# Fitting a minibinder to a PTS IIA component

The target is a putative IIA component of a phosphotransferase system (PTS) from Gammaproteobacteria, possibly a single domain of it.

Target sequence: MLGWVISCHDDRAQEMLEGLEKKYGPLAQCRAVNFWRGLSVNMLSRMMCDALHATDSGEGVIFLTDISGAAPYRVASLMSHKHSQCEVISVSAIH

The site spans a helix, several strands and nearby loops, mixing hydrophobic and charged side chains. The binder is a helical protein of 70 residues.

Starting binder: SSLPLVLAVLAMRGLPFGDEEAFSRLVPGLSRRDLIRYLRRLAASPSPEEVDRVIARARRAAERRERRRR

Predicted complex (target, then binder):
């Protein structure tokens, strides 16, 4: 089963995931990782790594980020290079 | 099932969910490779017209795979 990690600025990722779970029920293969103001990139990396391991069942993980080139995208890109079958999709039209 | 994640990409684009049921019927017919390919195109699409074209291509791909299974 393919794993999914949504990482956006502030609460956006968690709000999106909560909305999806209200509509479709619990999503065991999906985690939200919020990038709050004041969060260090090192802490973001730890949270992303934990989410990757919580969602990867051996078929890899897809990262969804809200802004290309920002810390969530950069951290997810680094992890996708270090872990097979992982990919990053940046949704740049979120404004 | 990958349906909720496809909807998450569309929501992140700010696109309306008006026909989510029709789109959800495409997802089970797509391979992992095709799903990722079409998600990337949806995320990168600059206009509703490109989104419509991507969905039409995904529909044709799903229909071809469905026929092979019958």
């Amino acid at each position: 089963m393919l794993g999914w990690v949504i990482s956006c600025h502030d609460d956006r990722a968690q709000e999106m995931l909560e909305g999806l779970e209200k509509k479709y029920g619990p999503l065991a293969q999906c985690r939200a990782v919020n990038f709050w103001r004041g969060l260090s990139v090192n802490m973001l990396s730890r949270m992303m790594c934990d989410a990757l391991h919580a969602t990867d069942s051996g078929e890899g993980v897809i990262f969804l980020t809200d802004i290309s080139g920002a810390a969530p995208y950069r951290v997810a890109s680094l992890m996708s290079h270090k872990h097979s079958q992982c990919e990053v999709i940046s949704v740049s039209a979120i404004h | 099932s990958s349906l909720p994640l496809v909807l998450a990409v569309l929501a992140m684009r700010g696109l309306p969910f008006g026909d989510e049921e029709a789109f959800s019927r495409l997802v089970p017919g797509l391979s992992r490779r095709d799903l990722i390919r079409y998600l990337r195109r949806l995320a990168a699409s600059p206009s509703p017209e490109e989104v419509d074209r991507v969905i039409a291509r995904a529909r044709r791909a799903a229909e071809r795979r469905e026929r092979r299974r019958r």

All structures and binding effects described here are inferred by computation, not observed in experiments. Each step makes replacements in the parent sequence, the best design so far, and they carry forward only where stated. Residues belong to the binder unless introduced as the target's.

## The strand surface and its neighbours

Q: What does Val9→Leu/Arg13→Val/Arg32→Gln/Leu35→Ile do? On the target, Val9 touches Leu64 and Val91, Arg13 touches Val91, Arg32 hydrogen-bonds to the Glu59 and Gln85 backbones, and Leu35 grazes Trp4.

A: It scores below the parent sequence. The binder shifts, Leu9 and Ile35 lack steady contacts, Val13 hardly reaches the target, and Gln32 rests on target Leu2. Losing arginine's hydrogen bonds may contribute.

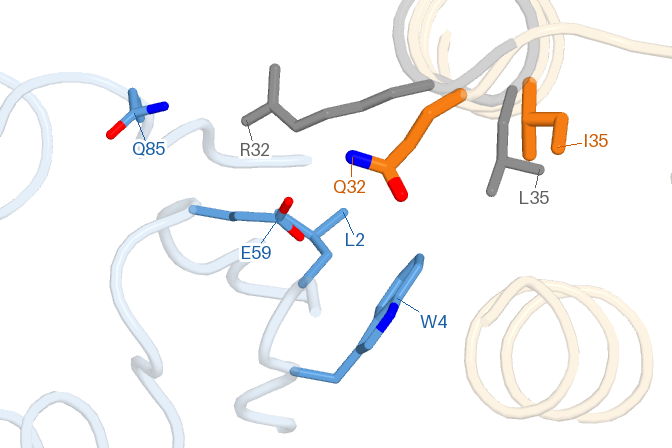
Arg32→Gln/Leu35→Ile, with old side chains gray, new ones orange, and target Leu2, Trp4, Glu59 and Gln85 blue. Each close-up shows one of several predicted models, with close polar atoms joined by dashes; the discussion ignores those that don't recur across predictions.

Q: What about Leu5→Phe/Arg40→Pro? Leu5 lies against target Trp4. Arg40 has a salt bridge to target Glu87, a hydrogen bond to target Val88's backbone and contact with target Ile89.

A: Computed binding drops sharply, and no reliable placement emerges. Proline cannot make arginine's bonds and probably distorts binder helix 3.

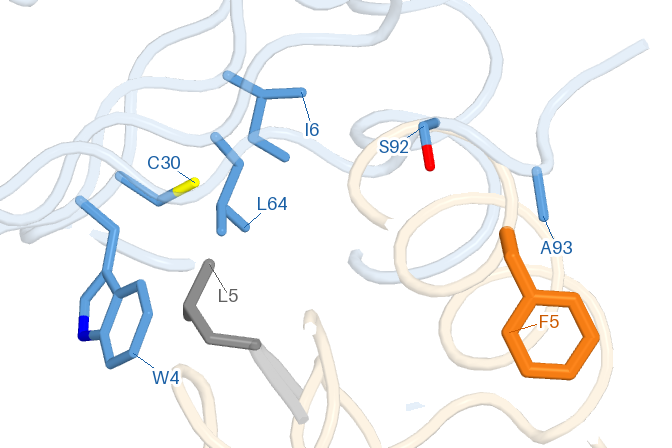
Leu5→Phe near target Trp4, Ile6, Cys30 and Leu64.

Q: How does Arg13→Met/Arg40→Glu fare, given that Arg13 touches target Val91 and Arg40 pairs with target Glu87?

A: It scores far below the parent sequence, with no dependable complex. Glu40 plausibly repels target Glu87.

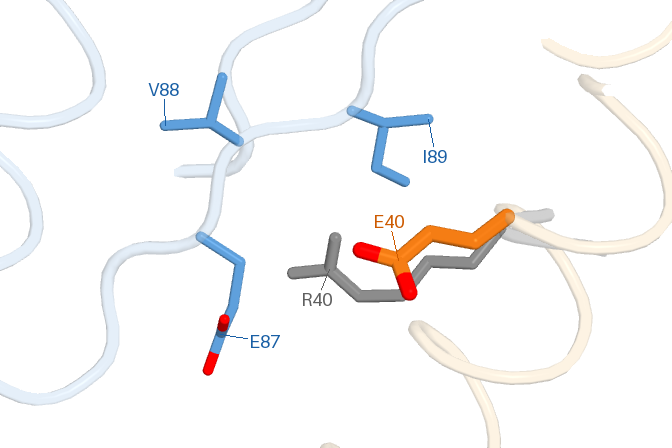
Arg40→Glu beside target Glu87, Val88 and Ile89.

Q: And Ala11→Leu/Arg13→Lys, in binder helix 1? Ala11 skims target Met16, while Arg13 rests on target Val91.

A: Computed binding goes up, and both replacements are kept. Leu11 packs against target Met16 and makes a backbone hydrogen bond to target Arg12. Lys13 touches target Val91 and Ile94 and bonds to the backbones of target Ser92 and Ile94, while Ala43 gains a backbone bond with target Ser92. Fuller packing and a better-held target loop may both help.

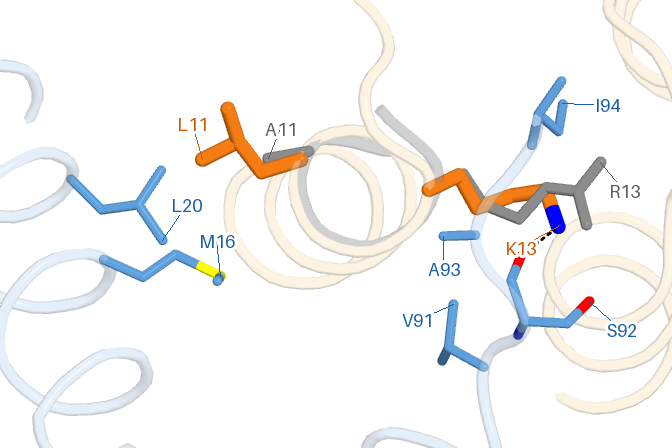
Ala11→Leu/Arg13→Lys with target Met16, Val91, Ser92 and Ile94.

Q: What follows from Ser1→Leu/Arg40→Asn/Pro46→Leu? Loop residues Ser1 and Pro46 brush target Gln29 and Ile94 respectively, and Arg40 bridges to target Glu87.

A: The predicted effect is strongly negative, leaving the binder's position uncertain. Short, neutral asparagine probably cannot stand in for Arg40.

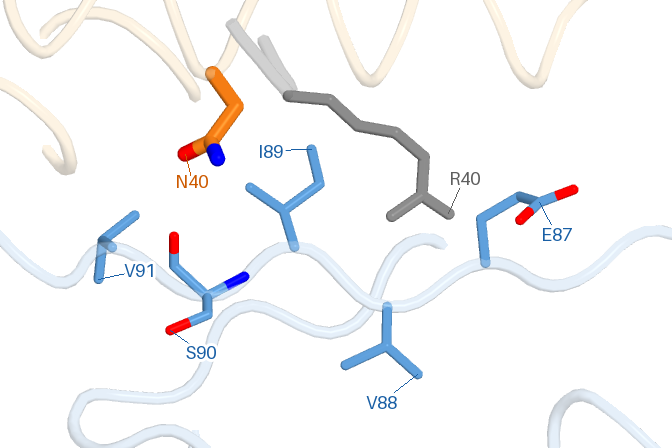
Arg40→Asn beside target Glu87, Val88 and Ile89.

## Around target Trp4 and Tyr24

Q: What happens with Leu3→Phe/Leu5→Phe/Leu7→Val in helix 1? Leu3 and Leu7 touch target Tyr24, and Leu5 touches target Trp4 and Leu64.

A: This outperforms the parent sequence in silico and takes its place. Phe3 keeps target Tyr24, Val7 meets target Leu20 and Tyr24, and Phe5 spreads across target Trp4, Leu27, Gln29 and Cys30. Broader packing seems to outweigh a lost salt bridge between Glu20 and target Lys23.

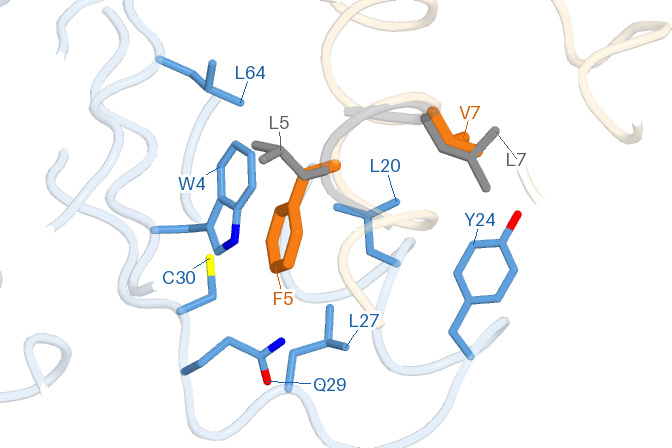
Leu5→Phe/Leu7→Val among target Trp4, Leu20, Tyr24 and Leu27.

Q: What does Ser2→Asp/Pro46→Gly change? The old residues only graze target Trp4 and Ile94 respectively.

A: Computed binding goes down. Asp2 packs against and hydrogen-bonds to target Trp4, but Leu35 leaves that ring and Arg32 stops packing against target Gln85. Gly46 remains marginal. These contacts do not clearly explain the decline.

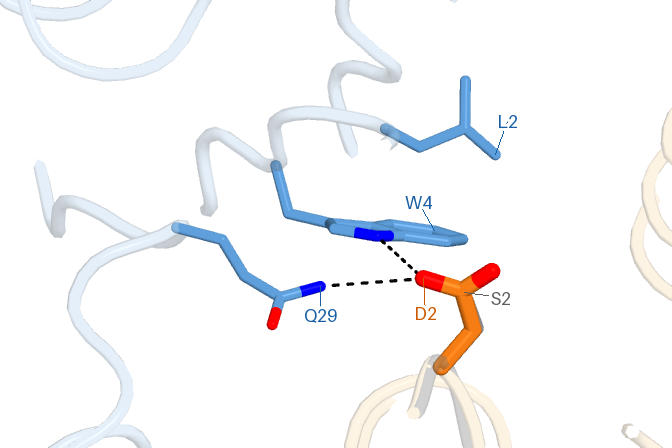
Ser2→Asp near target Leu2, Trp4 and Gln29.

Q: How about Phe5→Lys/Arg32→Val/Ala43→Leu? Phe5 covers the target's Trp4 patch, Arg32 bonds to target Glu59 and Gln85, and Ala43 touches target Val91.

A: The step is predicted to destabilize the complex greatly, and no trustworthy arrangement appears. Likely causes include a charge in a hydrophobic patch and lost hydrogen bonds.

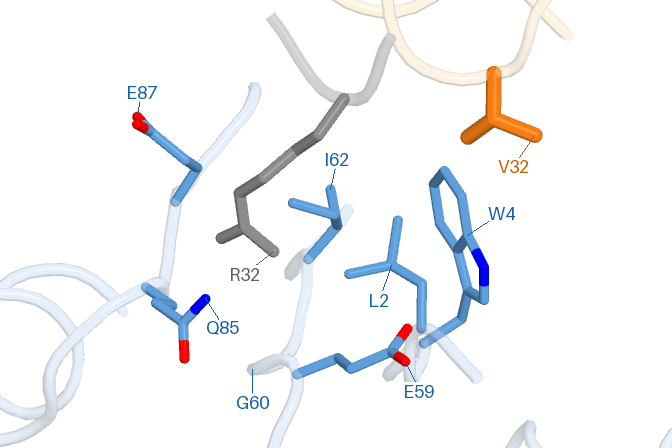
Arg32→Val near target Leu2, Glu59 and Gln85.

Q: What comes of Leu11→Asp/Met12→Thr/Leu39→Ser/Pro46→Met? On the target, Leu11 touches Met16; Met12 spans Met16, Leu64, Thr65, Asp66 and Val91; Leu39 covers Trp4 and Ile89; and Pro46 skims Ile94.

A: It underperforms badly in silico and cannot be placed reliably. Three polar replacements probably strip away much of the hydrophobic face.

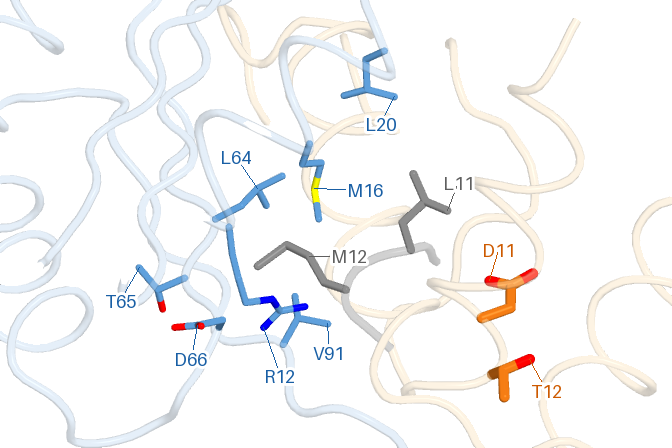
Leu11→Asp/Met12→Thr with target Met16, Leu64 and Val91.

Q: And Ser2→Leu/Phe3→Asn/Ala8→Ile/Arg40→His? Ser2 brushes target Trp4, Phe3 touches target Tyr24, Ala8 lightly meets target Ile6, Met16, Leu20 and Leu64, and Arg40 pairs with target Glu87.

A: Computed binding falls steeply, with no convincing complex. Histidine likely loses the salt bridge, and Ile8 may crowd its surroundings.

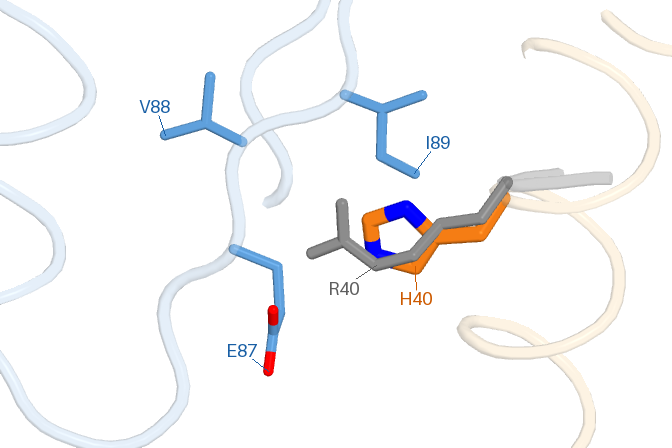
Arg40→His beside target Glu87, Val88 and Ile89.

Q: What does Ser2→Asp/Gly29→Ala/Pro46→Gly/Arg70→Gln do? Ser2 and Pro46 skim target Trp4 and Ile94, while Gly29 and Arg70 have no steady target partners.

A: It scores above the parent sequence, and all four carry forward. Asp2 hydrogen-bonds to target Trp4 and Gln29. Glu20 regains its salt bridge to target Lys23 and bonds to target Tyr24. Since Ser2→Asp/Pro46→Gly alone underperforms, the difference lies with Ala29, Gln70 or both, although neither steadily touches the target. Alanine may firm up binder helix 2, being a better helix former than glycine.

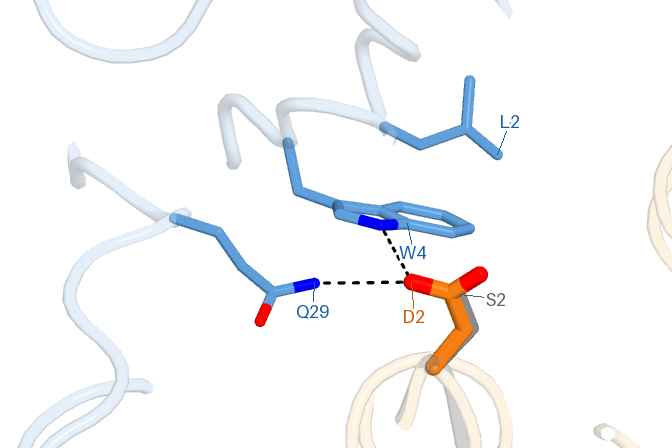
Ser2→Asp with target Leu2, Trp4 and Gln29.

## The hydrophobic centre and its rim

Q: How does Phe3→Pro/Val9→Gly/Lys13→Arg/Phe17→Thr fare? In order, the old residues contact the target at Tyr24, at Leu64 and Val91, around Ser92 and Ile94, and at Lys23.

A: The predicted effect is heavily negative. The binder moves, with Pro3 on target Met1, Arg13 on target Met16, and Gly9 and Thr17 disengaged. Proline and glycine may unsettle helix 1 while removing packing surface.

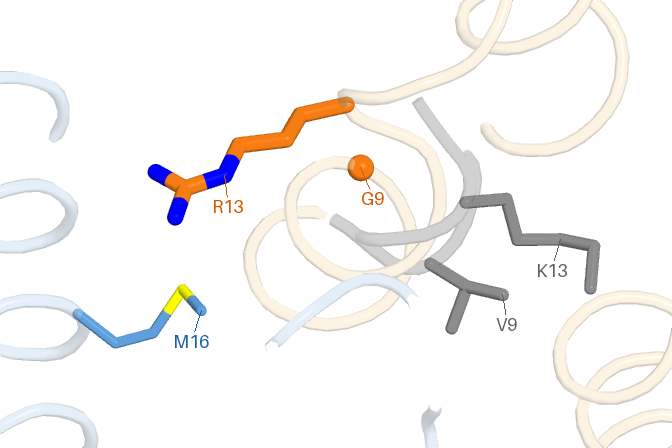
Val9→Gly/Lys13→Arg with target Met16.

Q: What about Asp2→Met/Leu11→Phe/Phe17→Leu/Arg32→Glu? Asp2 bonds to target Trp4 and Gln29, Leu11 touches target Met16, Phe17 touches target Lys23, and Arg32 bonds to target Glu59 and Gln85.

A: It scores far below the parent sequence. Met2 and Phe11 still lie against target Trp4 and Met16, but Leu17 disengages and Glu32 merely brushes target Leu2. Lost hydrogen bonds at positions 2 and 32 are a plausible cost.

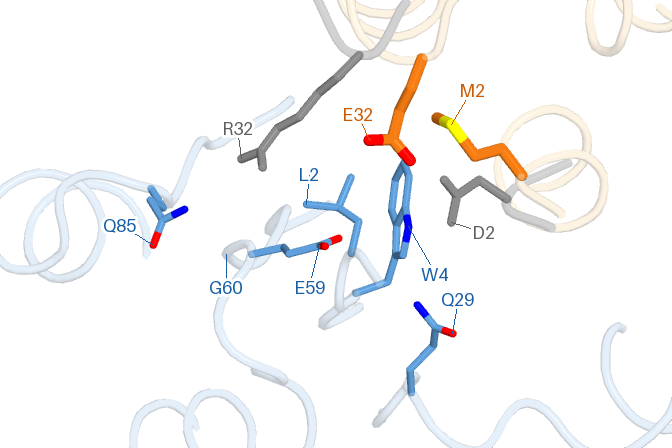
Asp2→Met/Arg32→Glu near target Trp4, Gln29, Glu59 and Gln85.

Q: What follows from Phe5→Leu/Leu39→Val? Both old residues touch target Trp4, with Phe5 also on target Leu27, Gln29 and Cys30, and Leu39 on target Ile89.

A: Computed binding goes down. Leu5 reaches just target Trp4 and Leu64, Val39 keeps only target Ile89, and Asp2 loses target Trp4. The smaller side chains probably leave that ring less well covered.

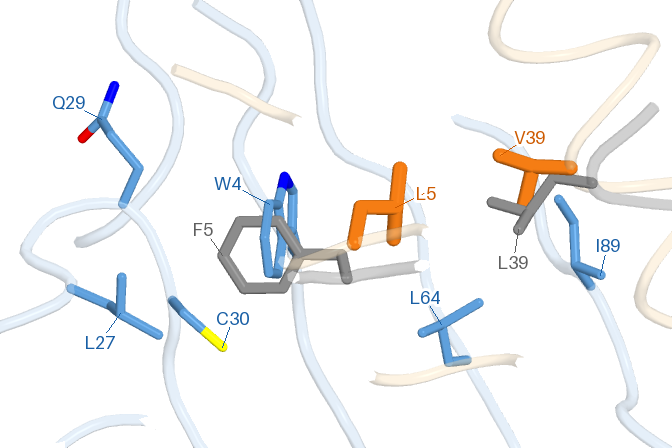
Phe5→Leu/Leu39→Val among target Trp4, Leu27, Leu64 and Ile89.

Q: And Leu15→Phe/Leu39→Val/Ser45→Ala? Loop residue Leu15 rests on target Ile94, Leu39 spans target Trp4 and Ile89, and Ser45 grazes target Ser92 and Ile94.

A: The variant underperforms in silico. Phe15 and Ala45 keep the same partners, whereas Val39 again misses target Trp4, suggesting that valine is too short.

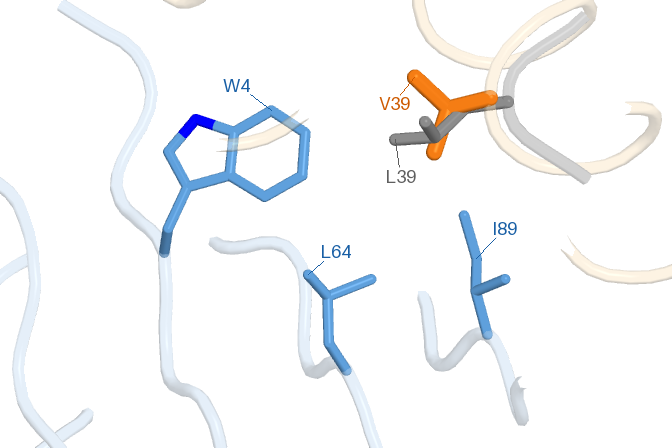
Leu39→Val with target Trp4, Leu64 and Ile89.

Q: What happens with Pro4→Leu/Phe5→Ile/Arg32→Ala/Ile36→Leu? On the target, Pro4 touches Tyr24 and Leu27, Phe5 covers the Trp4 patch, Arg32 engages Leu2, Glu59 and Gln85, and Ile36 meets Ile62 and Glu87.

A: Computed binding plunges, and the geometry is unresolved. Reshaping contacts on helices 1 and 3 together may remove too much support.

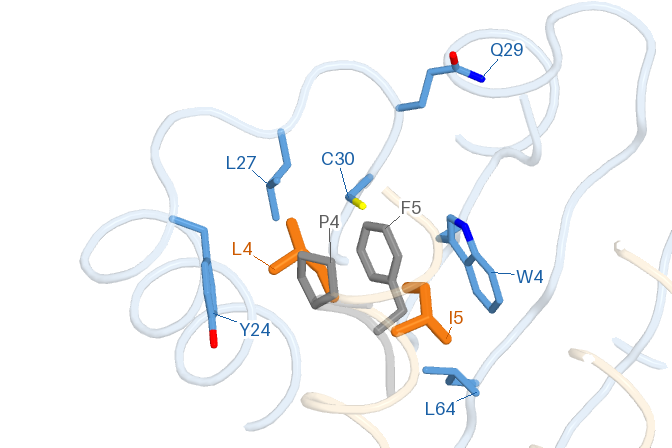
Pro4→Leu/Phe5→Ile near target Trp4, Tyr24 and Leu27.

Q: How about Phe3→Leu/Phe5→Glu/Lys13→Val/Ile36→Asn? Their target partners include Tyr24, Trp4, Ile94 and Ile62 respectively.

A: These replacements are predicted to destabilize the complex severely, and no credible placement results. Glu5 and Asn36 probably suit their largely nonpolar surroundings poorly.

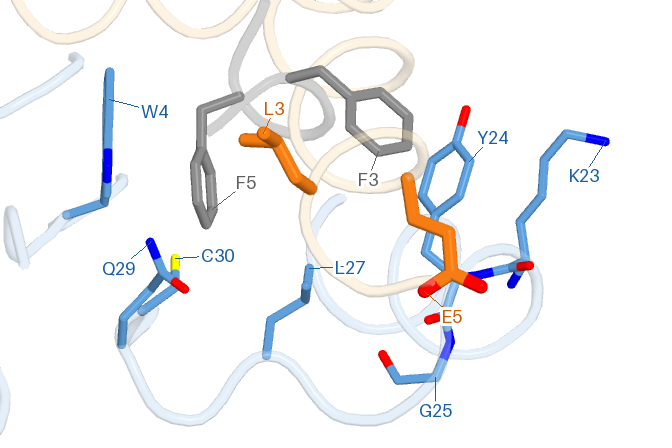
Phe3→Leu/Phe5→Glu near target Trp4, Tyr24, Leu27 and Gln29.

Q: What does Leu15→Phe/Pro28→Glu/Leu39→Val do? Leu15 touches target Ile94, Pro28 has no steady target partner, and Leu39 lies on target Trp4 and Ile89.

A: The predicted effect is negative. Neither Phe15 nor Glu28 holds a contact, and Val39 retains only target Ile89. Valine's short reach is again suspect, though no step isolates it.

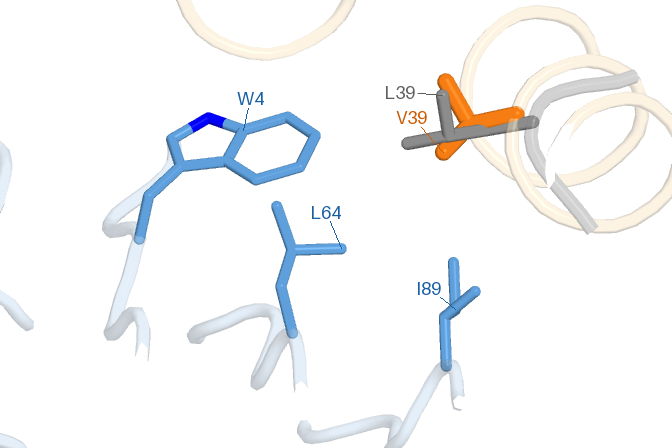
Leu39→Val beside target Trp4, Leu64 and Ile89.

Q: What comes of Lys13→Trp/Arg40→Met/Ala43→Asn? Lys13 and Ala43 touch target Val91 and bond to the adjoining target loop, while Arg40 engages target Glu87, Val88 and Ile89.

A: It scores far below the parent sequence. Trp13 still touches target Val91 and Ile94, Met40 keeps target Ile89, and Asn43 bonds to target Ser90's backbone. The original polar links at these positions vanish, and packing apparently cannot compensate.

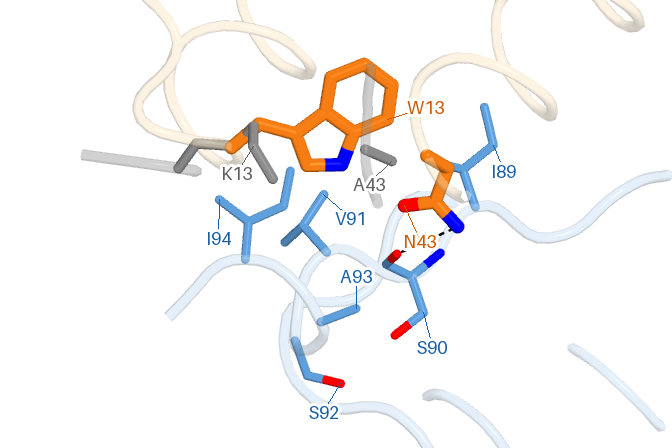
Lys13→Trp/Ala43→Asn with target Ser90, Val91, Ser92 and Ile94.

## The whole interface

The best design scores far above the start and carries Ser2→Asp/Leu3→Phe/Leu5→Phe/Leu7→Val/Ala11→Leu/Arg13→Lys/Gly29→Ala/Pro46→Gly/Arg70→Gln. Its interface is predicted with confidence.

Final binder: SDFPFVVAVLLMKGLPFGDEEAFSRLVPALSRRDLIRYLRRLAASGSPEEVDRVIARARRAAERRERRRQ

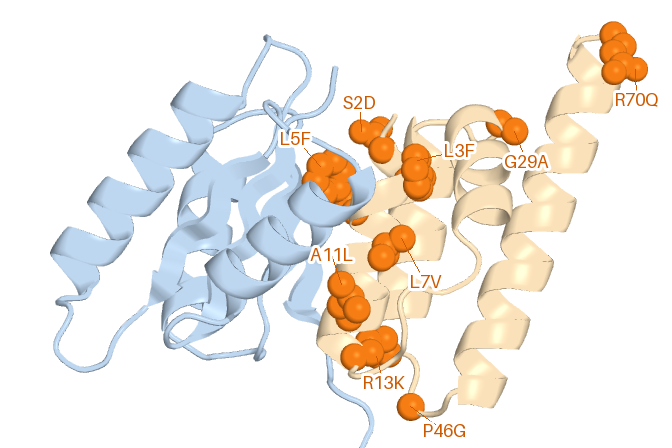
The final complex, with the target pale blue, the binder pale orange and side chains that differ from the start as orange spheres.

The predictions favor a hydrophobic face on helix 1: aromatic Phe5 beside target Trp4; Phe3, Pro4 and Val7 around target Tyr24; and Val9, Leu11 and Met12 over target Met16, Leu64 and Val91. On helix 3 they favor nonpolar Ile36, a small Ala43, and leucine's reach at position 39.

Around this face, they favor long, positive hydrogen-bond donors, with Arg32 at the target's Glu59 and Gln85 backbones and Arg40 at target Glu87. Lys13 holds the target's Ser92–Ile94 loop, and acidic Asp2 and Glu20 add polar links.

They disfavor replacing either arginine, putting charge at position 5, shortening Leu39 or making the hydrophobic face polar. Because every step combines replacements, these preferences for individual positions remain inferences.